Designing a minibinder against an Arthrobacter three-helix bundle protein

A tyrosine stands at the middle of this site, between a glycine-rich loop and a helical face bearing leucines, offering both an aromatic ring and a hydrogen-bonding hydroxyl. It belongs to the target, a three-helix bundle dimerization domain-containing protein from Arthrobacter.

Target sequence: MTGEDEARALVAVINNLSERFPEMPRPDIESVVAEEHGNLNGGPVRDYVPLLVEHAAKKRLTKLAAEVRVSGGLSSVLARKQPAVDNP

Starting 81-residue minibinder: DRERRAIRRHIAQFLLGLQDDDDESIADRLIAIVRKFTPRQKRLFAEALEEVVETSGSLSPRAVEIAERIVRAIEAQLAAQ

Backbone model:
Amino acid sequence: MTGEDEARALVAVINNLSERFPEMPRPDIESVVAEEHGNLNGGPVRDYVPLLVEHAAKKRLTKLAAEVRVSGGLSSVLARKQPAVDNP
Amino acid sequence: DRERRAIRRHIAQFLLGLQDDDDESIADRLIAIVRKFTPRQKRLFAEALEEVVETSGSLSPRAVEIAERIVRAIEAQLAAQ
């Protein structure tokens, strides 16, 4: 897989995630994808990388979208949630 | 060796992030991608999966299950080549 092919695959990932999370601004989706992609740098075989990026980004965006739906005051409620809030 | 270490790092990040509520479809999608690998690439990927499972003490039961499923599929692919 070339770097150009990988970049095109990541654009497709962003487009797919934008369709799945229409309430999320595209720049936020792009930022999450870029972070996950950076976590997976290097290596001789990269064909699986866009899939892993999509999976990790989707998990993060699913949590963010769920937190948005729970909160009536988005920014203030999300600012108060800590990573240590338990999940039963 | 650098190449093997990078694949192992990617697999470790992936498996450590898997939780018990994760969907099995990710395994099927990875298996489909790996089907197109050369035998050498398949062996590198399978070895990395095995090494992470053997050396990590913090993988969820789901992550181990998914890793083992992918390894078994890779081994079946190699046997058919």

All structures and effects on binding described here come from computation, with nothing measured experimentally.

At the start, binder helix 1 follows the target's N41–P44 stretch, with binder H10 hydrogen-bonded to that tyrosine, Y48. Helix 2 covers target L51 and L52. Each mutant is made from, and compared with, the working design, meaning the best so far, and its replacements are kept only if it ranks higher.

1. I33M replaces a helix 2 isoleucine that rests against target D47, Y48 and L51. The mutant ranks about the same, so isoleucine stays. Methionine holds D47 and Y48 but lets go of L51, suggesting that this particular contact is dispensable.

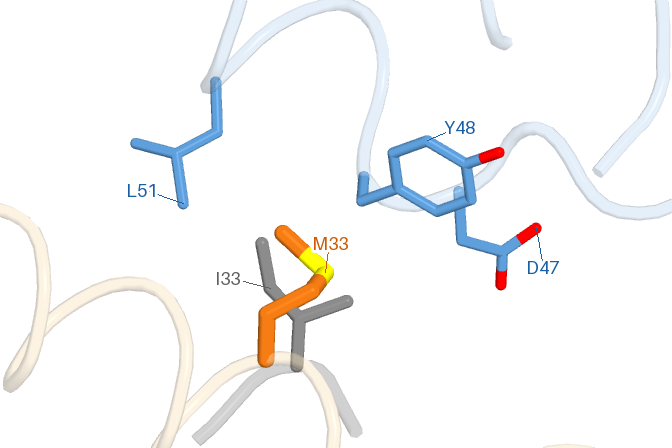
I33M beside target D47, Y48 and L51, with the old side chain gray, the new one orange and target residues blue. Each close-up shows one of several predicted models, with close polar atoms joined by dashes; the text follows the consensus of the predictions, so the two can differ.

2. L18K changes a loop leucine that only grazes target H55 and K59. The modelled interaction gets much weaker. Lysine finds no steady partner, and the binder sits differently on the target. The leucine may help organize this end of the interface in a way a charged chain cannot.

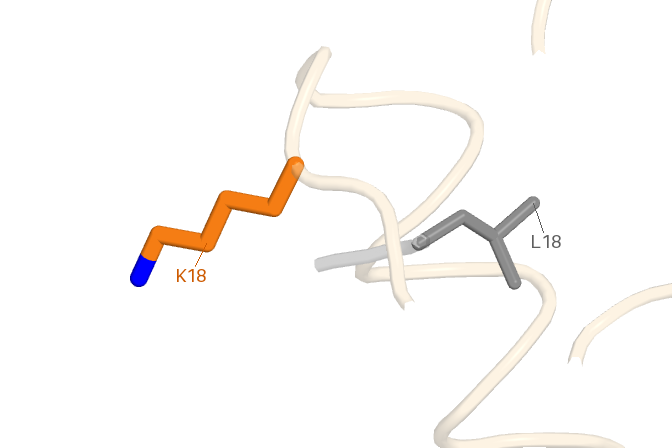
L18K, with the old binder laid onto the new pose and no target residue close enough to draw.

3. E3D shortens an acidic residue early in helix 1 that lies against target P44. This mutant ranks higher and becomes the working design. Aspartate still meets P44, while the backbone of binder G17 loses its hydrogen bond to target K59. These contacts do not explain the gain, though a shorter chain may fit more easily beside the loop.

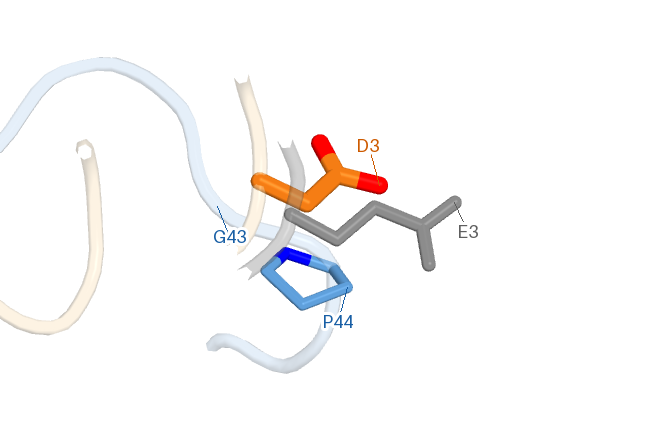
E3D next to target G43 and P44.

4. F14I/D21A alters a helix 1 phenylalanine lying on target L52 and H55, and a loop aspartate with no lasting target contact. The pair ranks far lower. Isoleucine reaches the same residues, A21 stays clear, and the G17 hydrogen bond returns. Losing the broad aromatic face could be costly, but an effect of D21A on the binder's loop cannot be excluded.

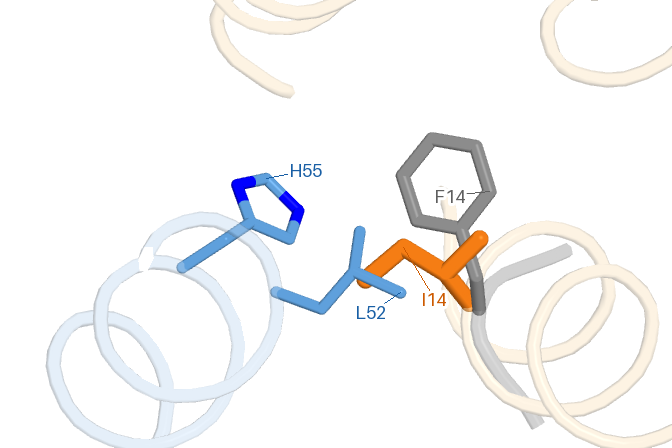
F14I with target L52 and H55.

5. L18A/D22E/R29K changes the loop leucine that brushes target H55, a loop aspartate salt-bridged to target K59, and a helix 2 arginine that touches target L51 and pairs with E54. The modelled interaction becomes far weaker. The binder shifts: A18 skims K59, E22 pairs with target K58, and K29 keeps only L51. Binder H10 also loses its hydrogen bond to the target's N41 backbone. Mutant 2 makes removal of the leucine a suspect, though the effects are not separated.

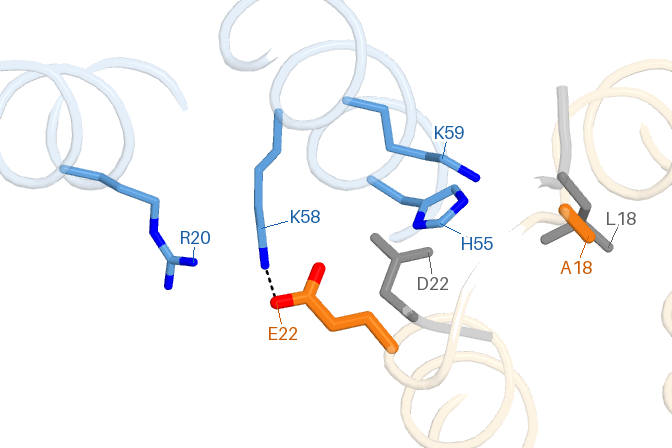
D22E and L18A among target R20, H55, K58 and K59.

6. D3E/I7T/I33K replaces two helix 1 residues touching target P44, plus the isoleucine over target D47, Y48 and L51. The mutant ranks lower. E3 retains P44, but T7 only brushes Y48, and K33 makes glancing contact with D47 and Y48. Binder G17 and Q19 gain contacts with target K59. Undoing E3D probably contributes, and thinner hydrophobic packing may too.

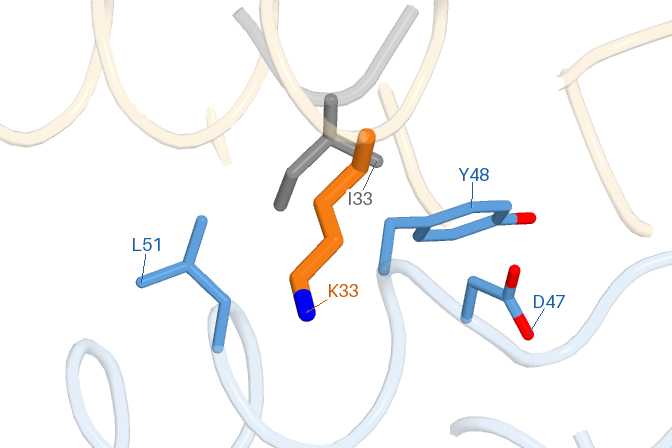
I33K near target D47, Y48 and L51.

7. I7A trims the helix 1 isoleucine that leans on target P44. The modelled interaction gets much weaker. Alanine loses the proline and scarcely reaches target Y48, so nonpolar bulk here probably helps seat the helix against the loop.

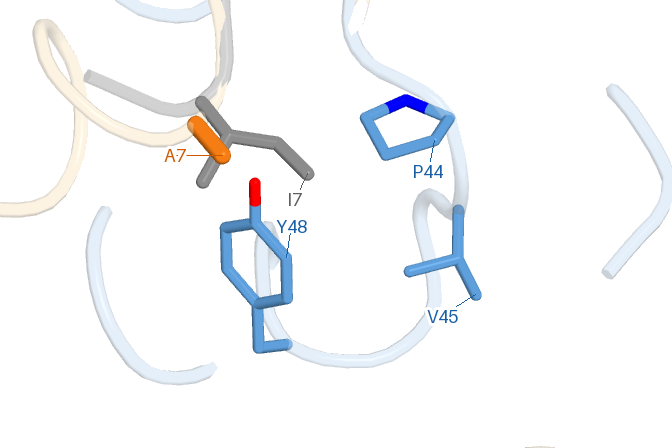
I7A with target P44, V45 and Y48.

8. A6V enlarges a helix 1 alanine in light contact with target G42 and G43. The ranking is essentially unchanged, and alanine stays. Valine fits more closely against the backbone that these glycines leave exposed, but that alone seems to add little.

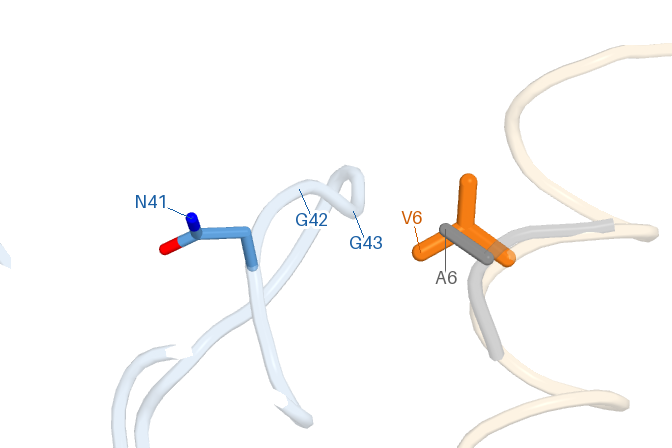
A6V beside target N41, G42 and G43.

9. D3E/D28E lengthens the aspartate on target P44 and a helix 2 aspartate with no steady target partner. This mutant ranks lower. E3 still touches P44 and E28 remains free, but binder I7 loses its hold on the proline. The result agrees with mutant 3 in suggesting that aspartate suits position 3 better.

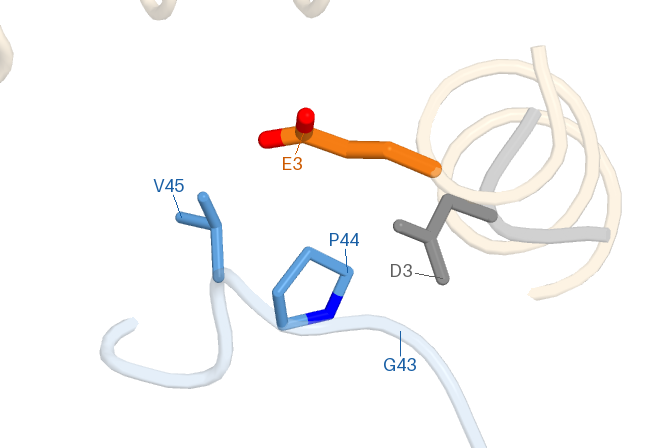
D3E alongside target G43, P44 and V45.

10. D3E/L30Y/I33L changes the aspartate on target P44, the helix 2 leucine against target L51 and L52, and the isoleucine over target D47, Y48 and L51. It ranks far lower. The binder cannot be placed reliably, so there are no new contacts to interpret. Tyrosine might be too large and polar for the leucine patch, but it is never tested alone.

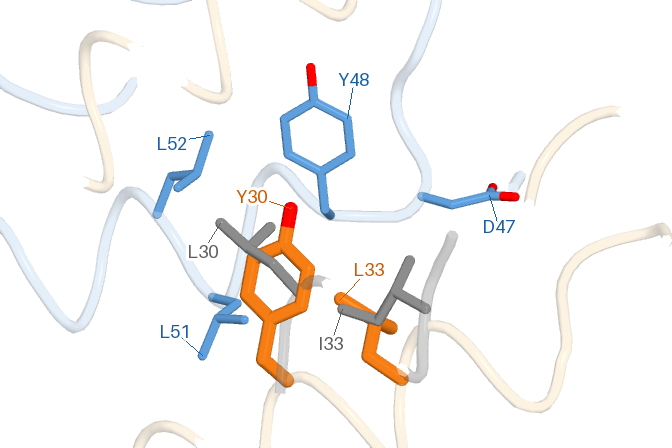
I33L and L30Y with target D47, Y48, L51 and L52.

11. D3M puts a long nonpolar chain in place of the aspartate touching target P44. The modelled interaction gets weaker. Methionine spreads over target P44 and V45, while binder I7 trades P44 for Y48. Like glutamate, it may be too long to let helix 1 settle well, even though it reaches more of the target.

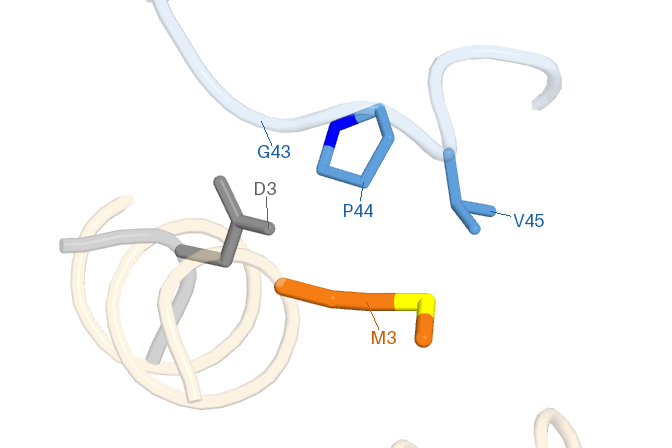
D3M near target G43, P44 and V45.

12. Q13R/G17Q changes two helix 1 residues: a glutamine that lies against target N39 and hydrogen-bonds to its backbone, and a glycine just within reach of target K59. The modelled interaction gets stronger, and both replacements join the working design. R13 stays against N39, exchanging the hydrogen bond for a salt bridge to target E36, and Q17 meets target A56. Charge pairing, added packing and the removal of a helix-weakening glycine could each contribute.

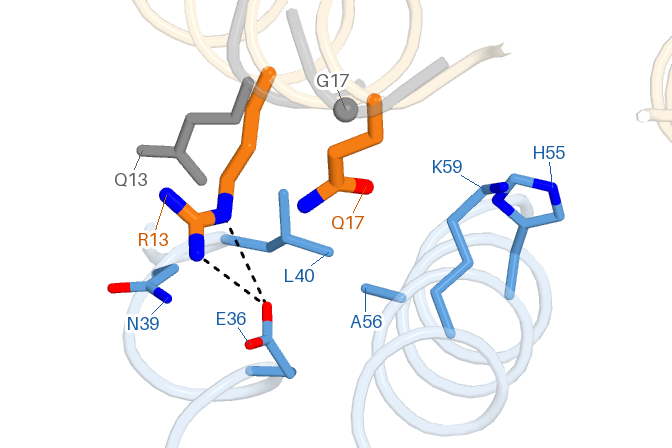
Q13R and G17Q with target E36, N39, L40, H55, A56 and K59.

13. A6V/I11L/R29K replaces the alanine skimming target G42 and G43, a helix 1 isoleucine with no steady target contact, and the arginine engaging target L51 and E54. The mutant ranks higher, and all three are carried forward. V6 nestles against the glycines, L11 stays off the target, and K29 keeps L51 without the salt bridge. Since A6V alone made little difference earlier, the contacts give no clear explanation, and packing within the binder may be involved.

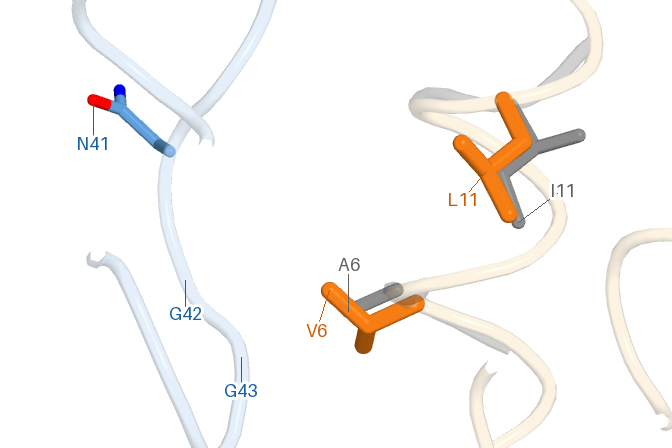
A6V and I11L, shown with target N41, G42 and G43.

14. I26T/F37M alters a helix 2 isoleucine against target L51 and H55, and a loop phenylalanine on target V45. The mutant ranks far lower. No dependable arrangement of the complex emerges. Reducing hydrophobic bulk at both ends of helix 2 plausibly loosens its seating.

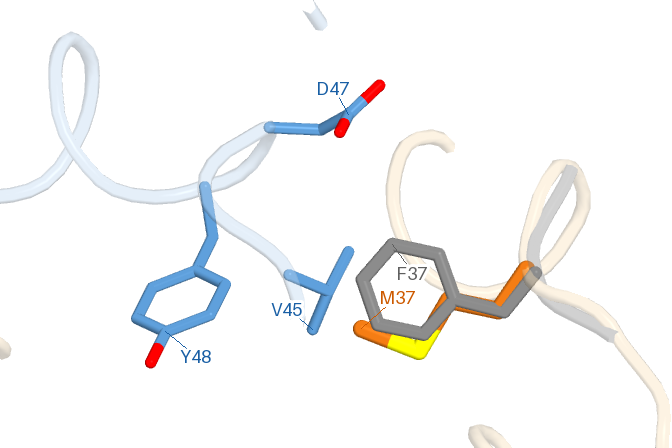
F37M with target V45, D47 and Y48, the mutant laid onto the earlier design's pose.

15. I33T puts a smaller, more polar residue in place of the isoleucine over target D47, Y48 and L51. The modelled interaction is about as strong as before, so the working design stands. Threonine, like methionine, keeps D47 and Y48 and gives up L51, which again suggests a tolerant position.

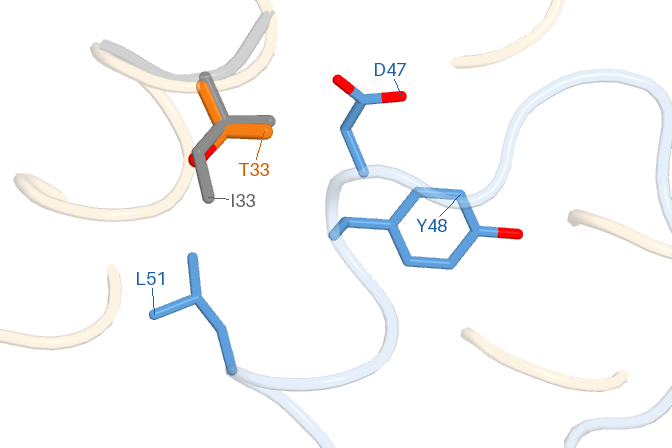
I33T beside target D47, Y48 and L51.

16. I26T/Q41K changes the isoleucine on target L51 and H55, and a helix 3 glutamine touching target V45. The pair ranks lower. Both new side chains keep those partners, but binder I7 leaves target P44, binder D22 switches from K59 to K58, and binder Q19 meets K59. Threonine may cover the hydrophobic patch less well, which would also fit mutant 14, although neither mutant isolates it.

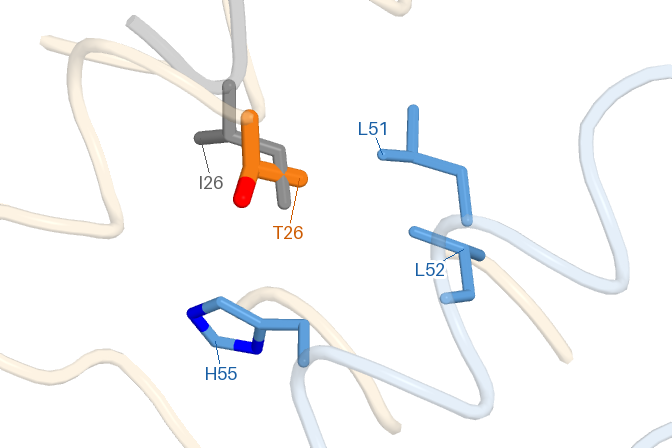
I26T with target L51, L52 and H55.

The best design overall is mutant 13, which carries E3D/A6V/I11L/Q13R/G17Q/R29K. It ranks far higher than the start, and its interface is predicted with confidence.

Final sequence: DRDRRVIRRHLARFLLQLQDDDDESIADKLIAIVRKFTPRQKRLFAEALEEVVETSGSLSPRAVEIAERIVRAIEAQLAAQ

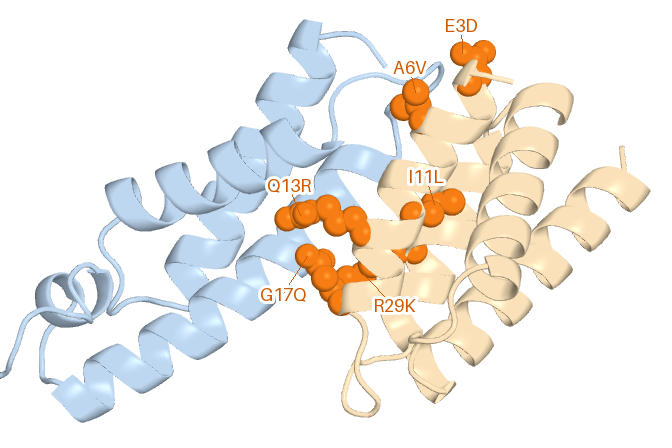
The final complex, with the target pale blue, the binder pale orange and side chains that differ from the start as orange spheres.

Against this target, the predictions favor a hydrophobic face edged with polar contacts. Along the target's loop, they prefer a short aspartate at binder position 3 and a substantial nonpolar chain at 7, both on P44, while valine fits at 6. Binder R9 and H10 hydrogen-bond to the target backbone, and H10 and F45 meet Y48, though none of these three is varied.

Over target L51, L52 and H55, the favored design keeps aromatic F14 and aliphatic L18, I26 and L30, with F37 on target V45. Of these, only L18 is tested alone. Arginine at 13, facing target E36, and glutamine at 17 are favored as a pair. Binder D22 retains its salt bridge to target K59, whereas the bridge to E54 appears dispensable, and position 33 accepts methionine or threonine. The predictions argue against longer chains at 3, alanine at 7, lysine at 18 and, more tentatively, shrinking the hydrophobic face or making it more polar.